Interviewer: The target is NADH dehydrogenase [ubiquinone] 1 alpha subcomplex subunit 2.

Target sequence: MAAAAAIRGVRGKLGLREIRIHLCQRSPGSQGVRDFIEKRYVELKKANPDLPILIRECSDVQPKLWARYAFGQEKNVSLNNFSADQVTRALENVLSSKA

Starting minibinder: NEFEKKFDVKAEIFEDKKGDKIQIIIYFNPDKSEKERFKTLRKLRKFLREKYPNYEIIIDIFFDPKTGKLSKLIVQLIKKPN

Here is the predicted structure of the unmutated complex.
């Protein structure tokens, strides 16, 4: 394995590795997330083509956003009762943040 | 199957022996617009809830990496405890 020698010149850029979005199929608290996915997901993905974005709908959950960063760092944000605009801003904040 | 006839999608259905777990893989018709595919998703959510009231419904949503359009759902139905 030669990975350590090959990476010596690359320094500490901590970046967003993955976004996960969980929501409820029917609850009012997830309506903004459902609207966001329907209206704005394509725009988000086009702006971030290499970023994995995982979307799961469940029967009985409050909506949440998880952001995973380098070195096992994560943070989460409740999206409960957010409008589609508020969901967009939460995602923009995560996309512009460092761990 | 019922999904294919009602929603104009391709669907594969897998069920365990007792019917406690059902997996449905739904492929959206590539001739449909993005708007039409989301309309179908809304109808599917309602249909699944009405047909499977005693199951937890988990829907993983996938988009085509080339077009960005809604392309596939993997639905898992897990029978709720009493």
């Amino acid at each position: 394995m030669a990975a350590a020698a090959a990476i010596r010149g690359v320094r500490g850029k901590l970046g967003l590795r993955e976004i996960r979005i969980h929501l409820c199929q029917r609850s009012p608290g997830s309506q903004g997330v459902r609207d966001f996915i329907e209206k704005r997901y394509v725009e988000l993905k086009k702006a971030n083509p290499d970023l994995p974005i995982l979307i799961r709908e469940c029967s009985d959950v409050q909506p949440k956003l998880w952001a995973r960063y380098a070195f096992g760092q994560e943070k989460n944000v409740s999206l409960n009762n957010f409008s589609a605009d508020q969901v967009t801003r939460a995602l923009e904040n995560v996309l512009s943040s460092k761990a | 199957n019922e999904f294919e006839k009602k929603f104009d999608v391709k669907a594969e259905i897998f069920e365990d022996k007792k019917g406690d777990k059902i997996q449905i893989i739904i492929y959206f018709n590539p001739d449909k617009s993005e708007k039409e595919r989301f309309k179908t998703l809304r109808k599917l959510r309602k249909f699944l809830r009405e047909k499977y009231p005693n199951y937890e419904i988990i829907i993983d949503i996938f988009f085509d990496p080339k077009t960005g359009k809604l392309s596939k759902l993997i639905v898992q139905l897990i029978k709720k405890p009493n």

All structures and binding effects discussed here are computed predictions, not experimental measurements.

What does I59R, in the binder's third strand, do?

Designer: Predicted binding is essentially unchanged. Arginine keeps the backbone hydrogen bond to target E57 and adds packing and a salt bridge there, while binder I61 loses its contact with E57. The gains and losses may cancel. The starting design remains the parent sequence.

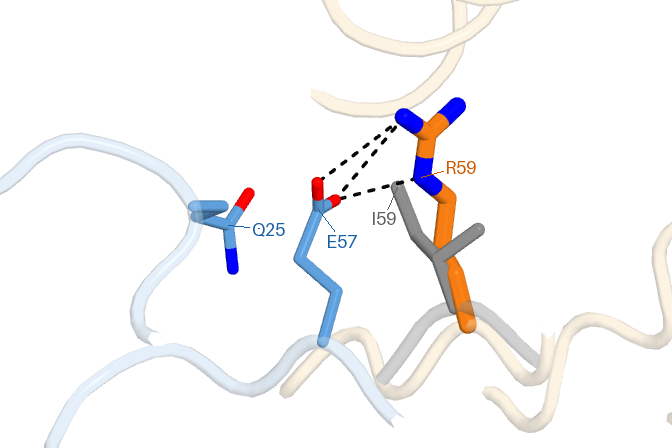
I59R beside target Q25 and E57, with the old side chain gray, the new one orange and target residues blue. Only one of the repeated predictions is pictured each time, with dashes for its possible hydrogen bonds; only those that persist from model to model count as bonds in the text.

Interviewer: And G68L, in a binder loop?

Designer: Computed binding goes up sharply. Glycine only grazes target V42, whereas leucine rests against V42, K45 and K46. It probably buries nonpolar surface on the valine and the lysines' hydrocarbon stems. This variant becomes the parent sequence.

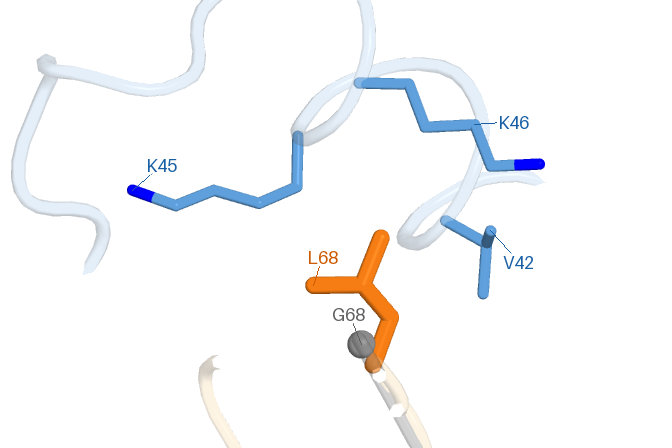
G68L with target V42, K45 and K46.

Interviewer: What about D60M, in the third strand?

Designer: It is predicted to impair binding. Aspartate forms a salt bridge with target R56, while uncharged methionine only brushes I55 and R56. Losing the charge pair with little in return is the likely cost, and D60 stays.

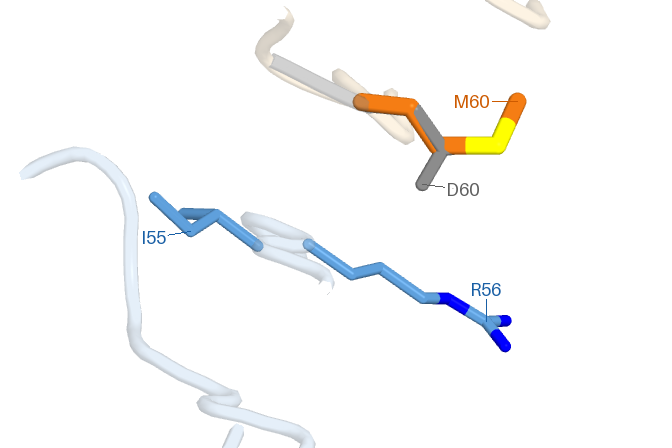
D60M near target I55 and R56.

Interviewer: Suppose R49N, in the second helix, comes with I57R, in the third strand?

Designer: That variant is expected to be a much weaker binder. Position 49 trades its contact with target R26 for a hydrogen bond to Q25. Binder R57 also bonds to Q25, but the backbone pairing that I57 makes with target S59 disappears. This end of the strand may be loosening, though neither mutation can be blamed alone. Both are dropped.

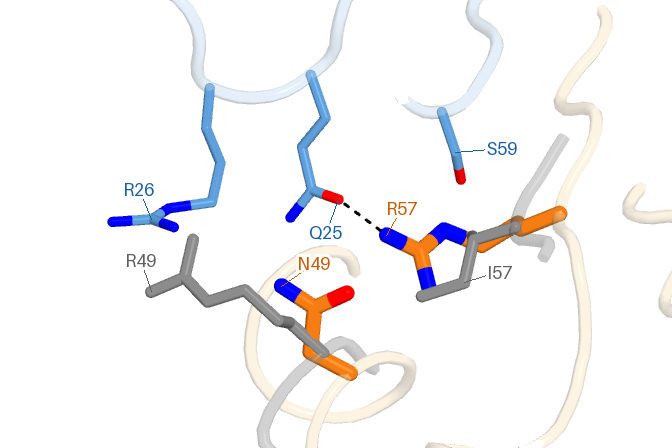
R49N and I57R with target Q25, R26 and S59.

Interviewer: How does F38K, in the second helix, fare?

Designer: Predicted binding is greatly reduced. Phenylalanine lies against I37 and E38 on a target helix; lysine hardly reaches E38, despite its opposite charge. Binder R42 also loses its salt bridge to E38. The ring seems to help seat one helix against the other, so F38 remains.

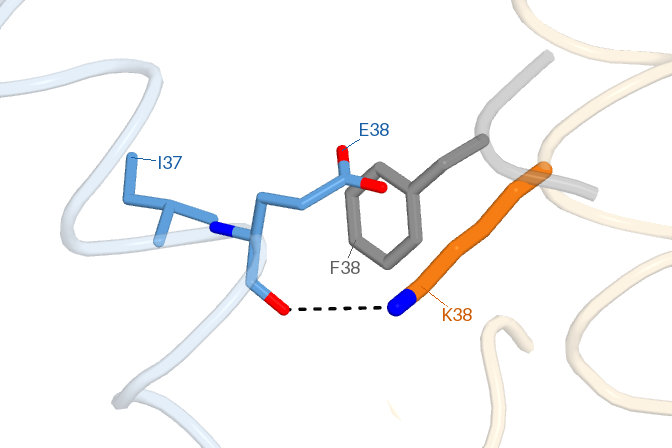
F38K beside target I37 and E38.

Interviewer: And I58W, in the third strand?

Designer: Computed binding goes down, so I58 is retained. Both side chains contact target R56 and C58, which leaves the drop unexplained.

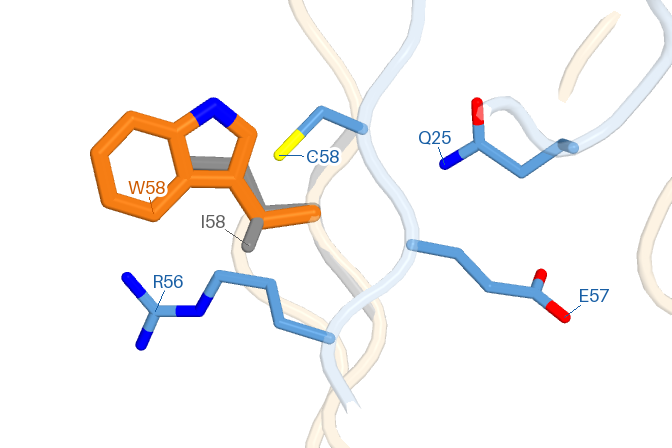
I58W with target Q25, R56, E57 and C58.

Interviewer: What happens with R45Q and R49P together in the second helix?

Designer: The pair is predicted to be strongly deleterious. Glutamine keeps the contact with target Q25 and removes a positive charge near R34, but the salt bridge to E57 becomes a hydrogen bond. Proline gives up most contact with target R26 and, lacking a backbone amide hydrogen, tends to disrupt helices. Either mutation could be responsible, and neither is kept.

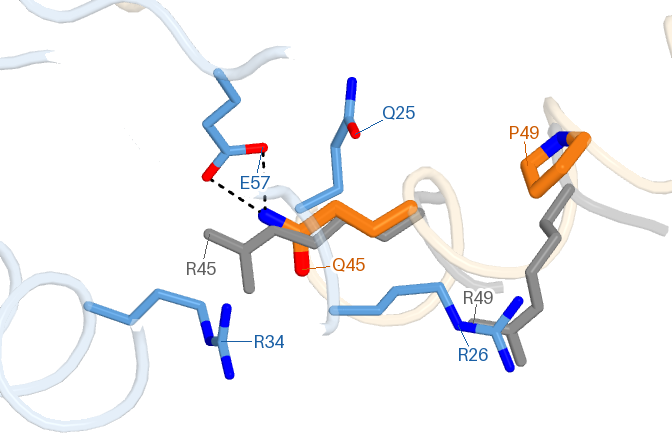
R45Q and R49P near target Q25, R26, R34 and E57.

Interviewer: How about I61N with F63Y, both in the third strand?

Designer: Computed binding goes down steeply. Asparagine preserves the backbone pairing and packing with target I55, but hydrogen-bonds to E57 instead of packing against it. Tyrosine contacts only target Y41, where phenylalanine also reaches I37 and I55. Added polarity may suit this largely nonpolar patch poorly, though the two effects cannot be separated. The parent sequence stands.

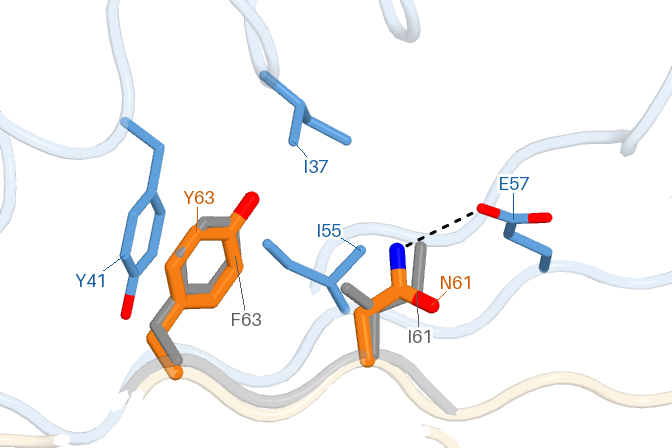
I61N and F63Y with target I37, Y41, I55 and E57.

Interviewer: And R45N in the second helix, plus I57L in the third strand?

Designer: Together they are predicted to impair binding severely, and both are discarded. Leucine maintains the backbone hydrogen bonds to target Q25 and S59. Asparagine still touches Q25 but cannot form the salt bridge to target E57. That bridge is also lost in the R45Q variant, suggesting it matters, although each case includes a second mutation.

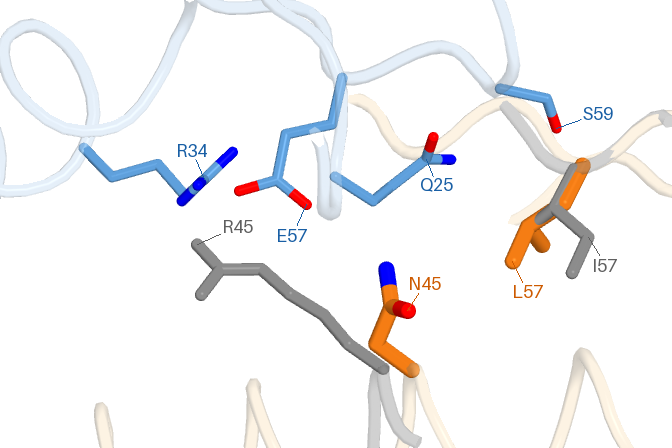
R45N and I57L beside target Q25, R34, E57 and S59.

Interviewer: What comes of R49F in the second helix with E56K in the third strand?

Designer: Predicted binding is improved. Binder R49 holds a positive charge close to target R26; phenylalanine removes it and lies against Q25, R26 and S59. Binder position 56 stays peripheral, skimming target S59 before and S59 and D60 afterward. Less repulsion and broader packing at 49 are plausible reasons, but E56K may contribute. Both join G68L in the parent sequence.

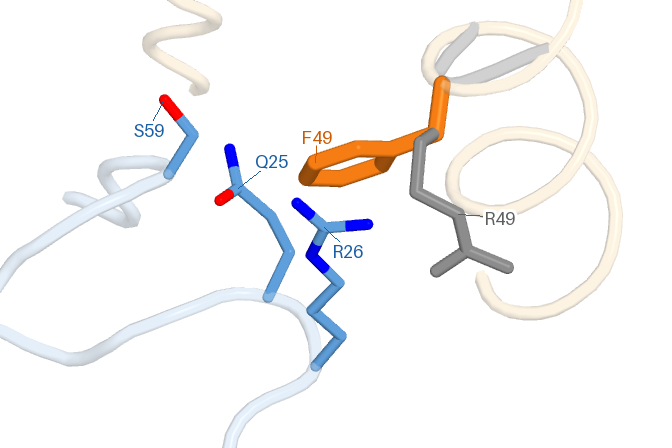
R49F with target Q25, R26 and S59.

Interviewer: What about I59F and F63D, in the third strand?

Designer: This variant is expected to be a far weaker binder. Binder F59 keeps its backbone bond to target E57 and adds packing there. Aspartate at 63 abandons target I37, Y41 and I55 for a salt bridge with K45 and a hydrogen bond to the I53 backbone. The binder shifts, its E34 pairing with target K45 and its F49 leaving target R26. The new contacts apparently fail to compensate, though the mutations' separate shares are unknown. Neither carries forward.

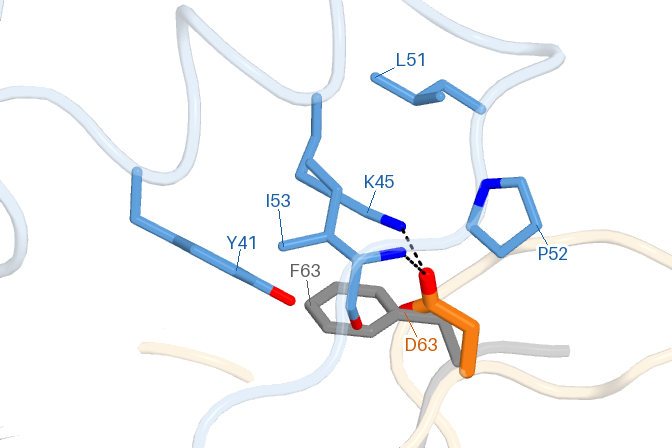
F63D, with the old binder overlaid on the new pose, near target Y41, K45 and I53.

Interviewer: And I61L, in the same strand?

Designer: It is predicted to be beneficial and enters the parent sequence. Like isoleucine, leucine pairs with the backbone of target I55 and nestles against I55 and E57, while binder F63 loses touch with target I37. The contacts do not explain the gain; leucine's different branching may simply fit better.

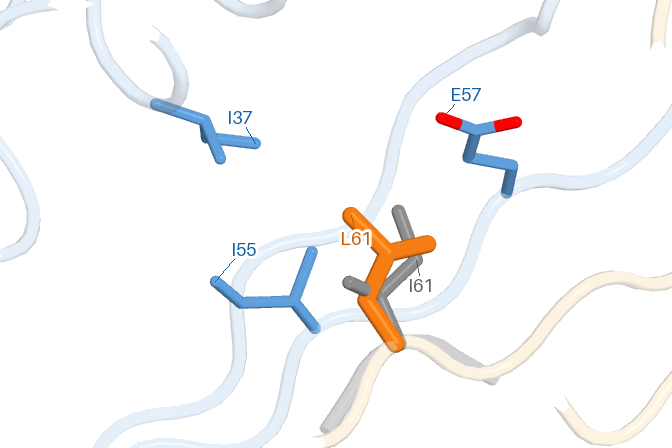
I61L beside target I37, I55 and E57.

Interviewer: What does F38V do in the second helix?

Designer: Computed binding goes down markedly, so phenylalanine stays. Valine still meets target E38 but no longer reaches I37. Lysine loses that contact too, which suggests this position needs a large nonpolar side chain able to span both residues.

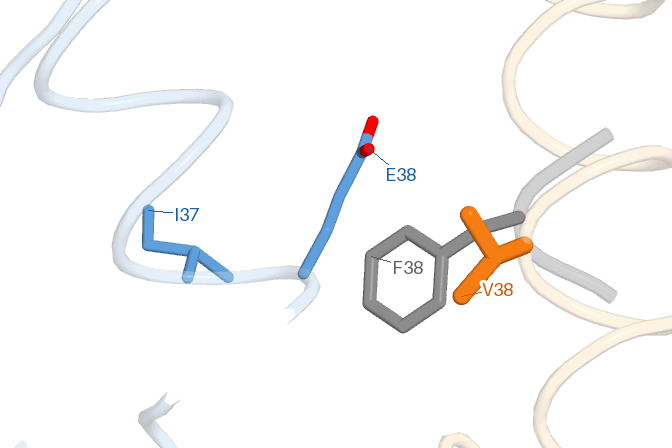
F38V with target I37 and E38.

Interviewer: And R42K, one turn along that helix?

Designer: The mutation is predicted to be neutral. Lysine forms a salt bridge with target E38 just as arginine does, so either positive side chain appears adequate. The parent sequence keeps R42.

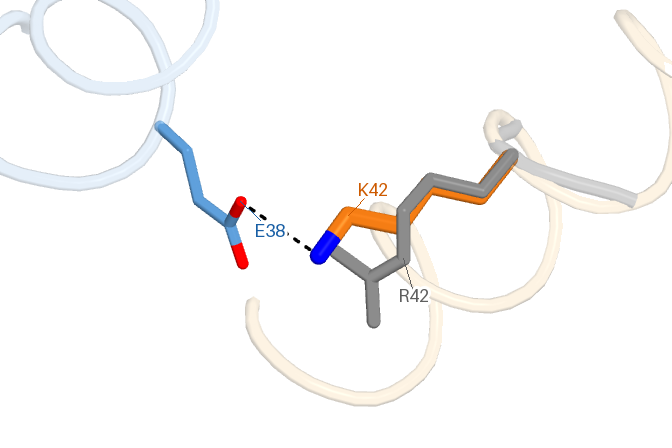
R42K beside target E38.

Interviewer: How do L41M in the second helix and F63V in the third strand fare together?

Designer: Predicted binding is much reduced. Binder position 41 scarcely meets target E57 with either side chain. Valine at 63 retains target Y41 but loses I55; binder F49 also parts from target S59, and binder L68 from target V42. Losing the ring is the likelier cause, although L41M cannot be excluded. Neither is adopted.

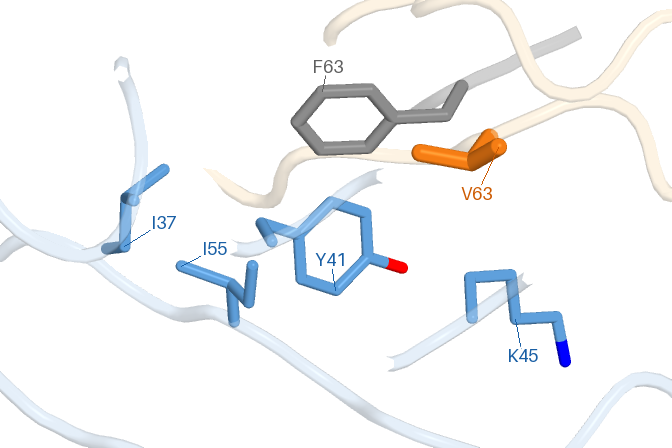
F63V with target I37, Y41, K45 and I55.

Interviewer: What about K21E, in the binder's second strand?

Designer: Computed binding stays about level. Neither residue makes a lasting contact with the target, which probably explains why reversing the charge matters so little. K21 stays.

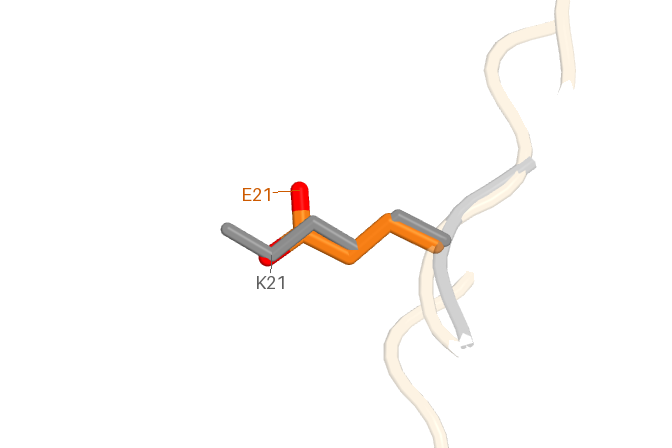
K21E, with no target residue close enough to be drawn.

Interviewer: Which design is best overall?

Designer: The one carrying R49F, E56K, I61L and G68L. It is expected to be a much stronger binder than the starting design, and its interface is predicted with confidence.

Its sequence: NEFEKKFDVKAEIFEDKKGDKIQIIIYFNPDKSEKERFKTLRKLRKFLFEKYPNYKIIIDLFFDPKTLKLSKLIVQLIKKPN

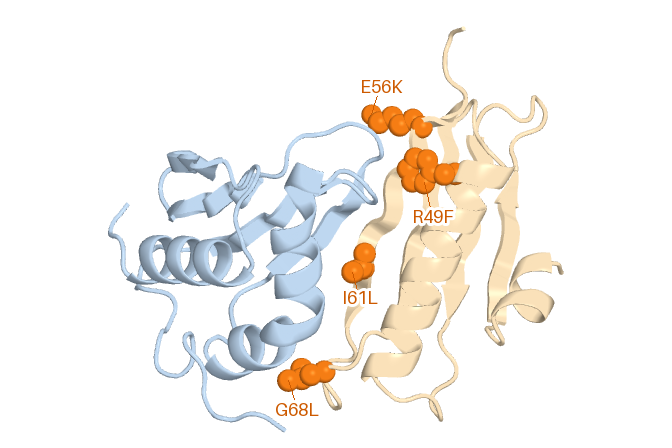
The whole final complex, with the target pale blue, the binder pale orange and side chains that differ from the start as orange spheres.

Interviewer: So what does this target want from a binder?

Designer: The predictions favor a strand whose positions 57, 59 and 61 pair backbone to backbone with target S59, E57 and I55. Along it, they prefer isoleucine to tryptophan at 58, aspartate at 60 facing target R56, leucine at 61, and phenylalanine at 63 against target Y41 and I55. In the loop, leucine at 68, against target V42 and K46, gives the clearest predicted gain.

On the binder helix, they favor phenylalanine at 38 across target I37 and E38, and either arginine or lysine at 42 for E38. Arginine at 45 for target E57 and phenylalanine at 49 beside target R26 also look suitable, though the evidence at 45, 49 and 63 comes only from paired mutations.

They argue against shrinking or charging binder position 38 and removing the charge at 60. More tentatively, they disfavor small or polar side chains at 63, proline in the helix, and changes that break the strand's backbone pairing.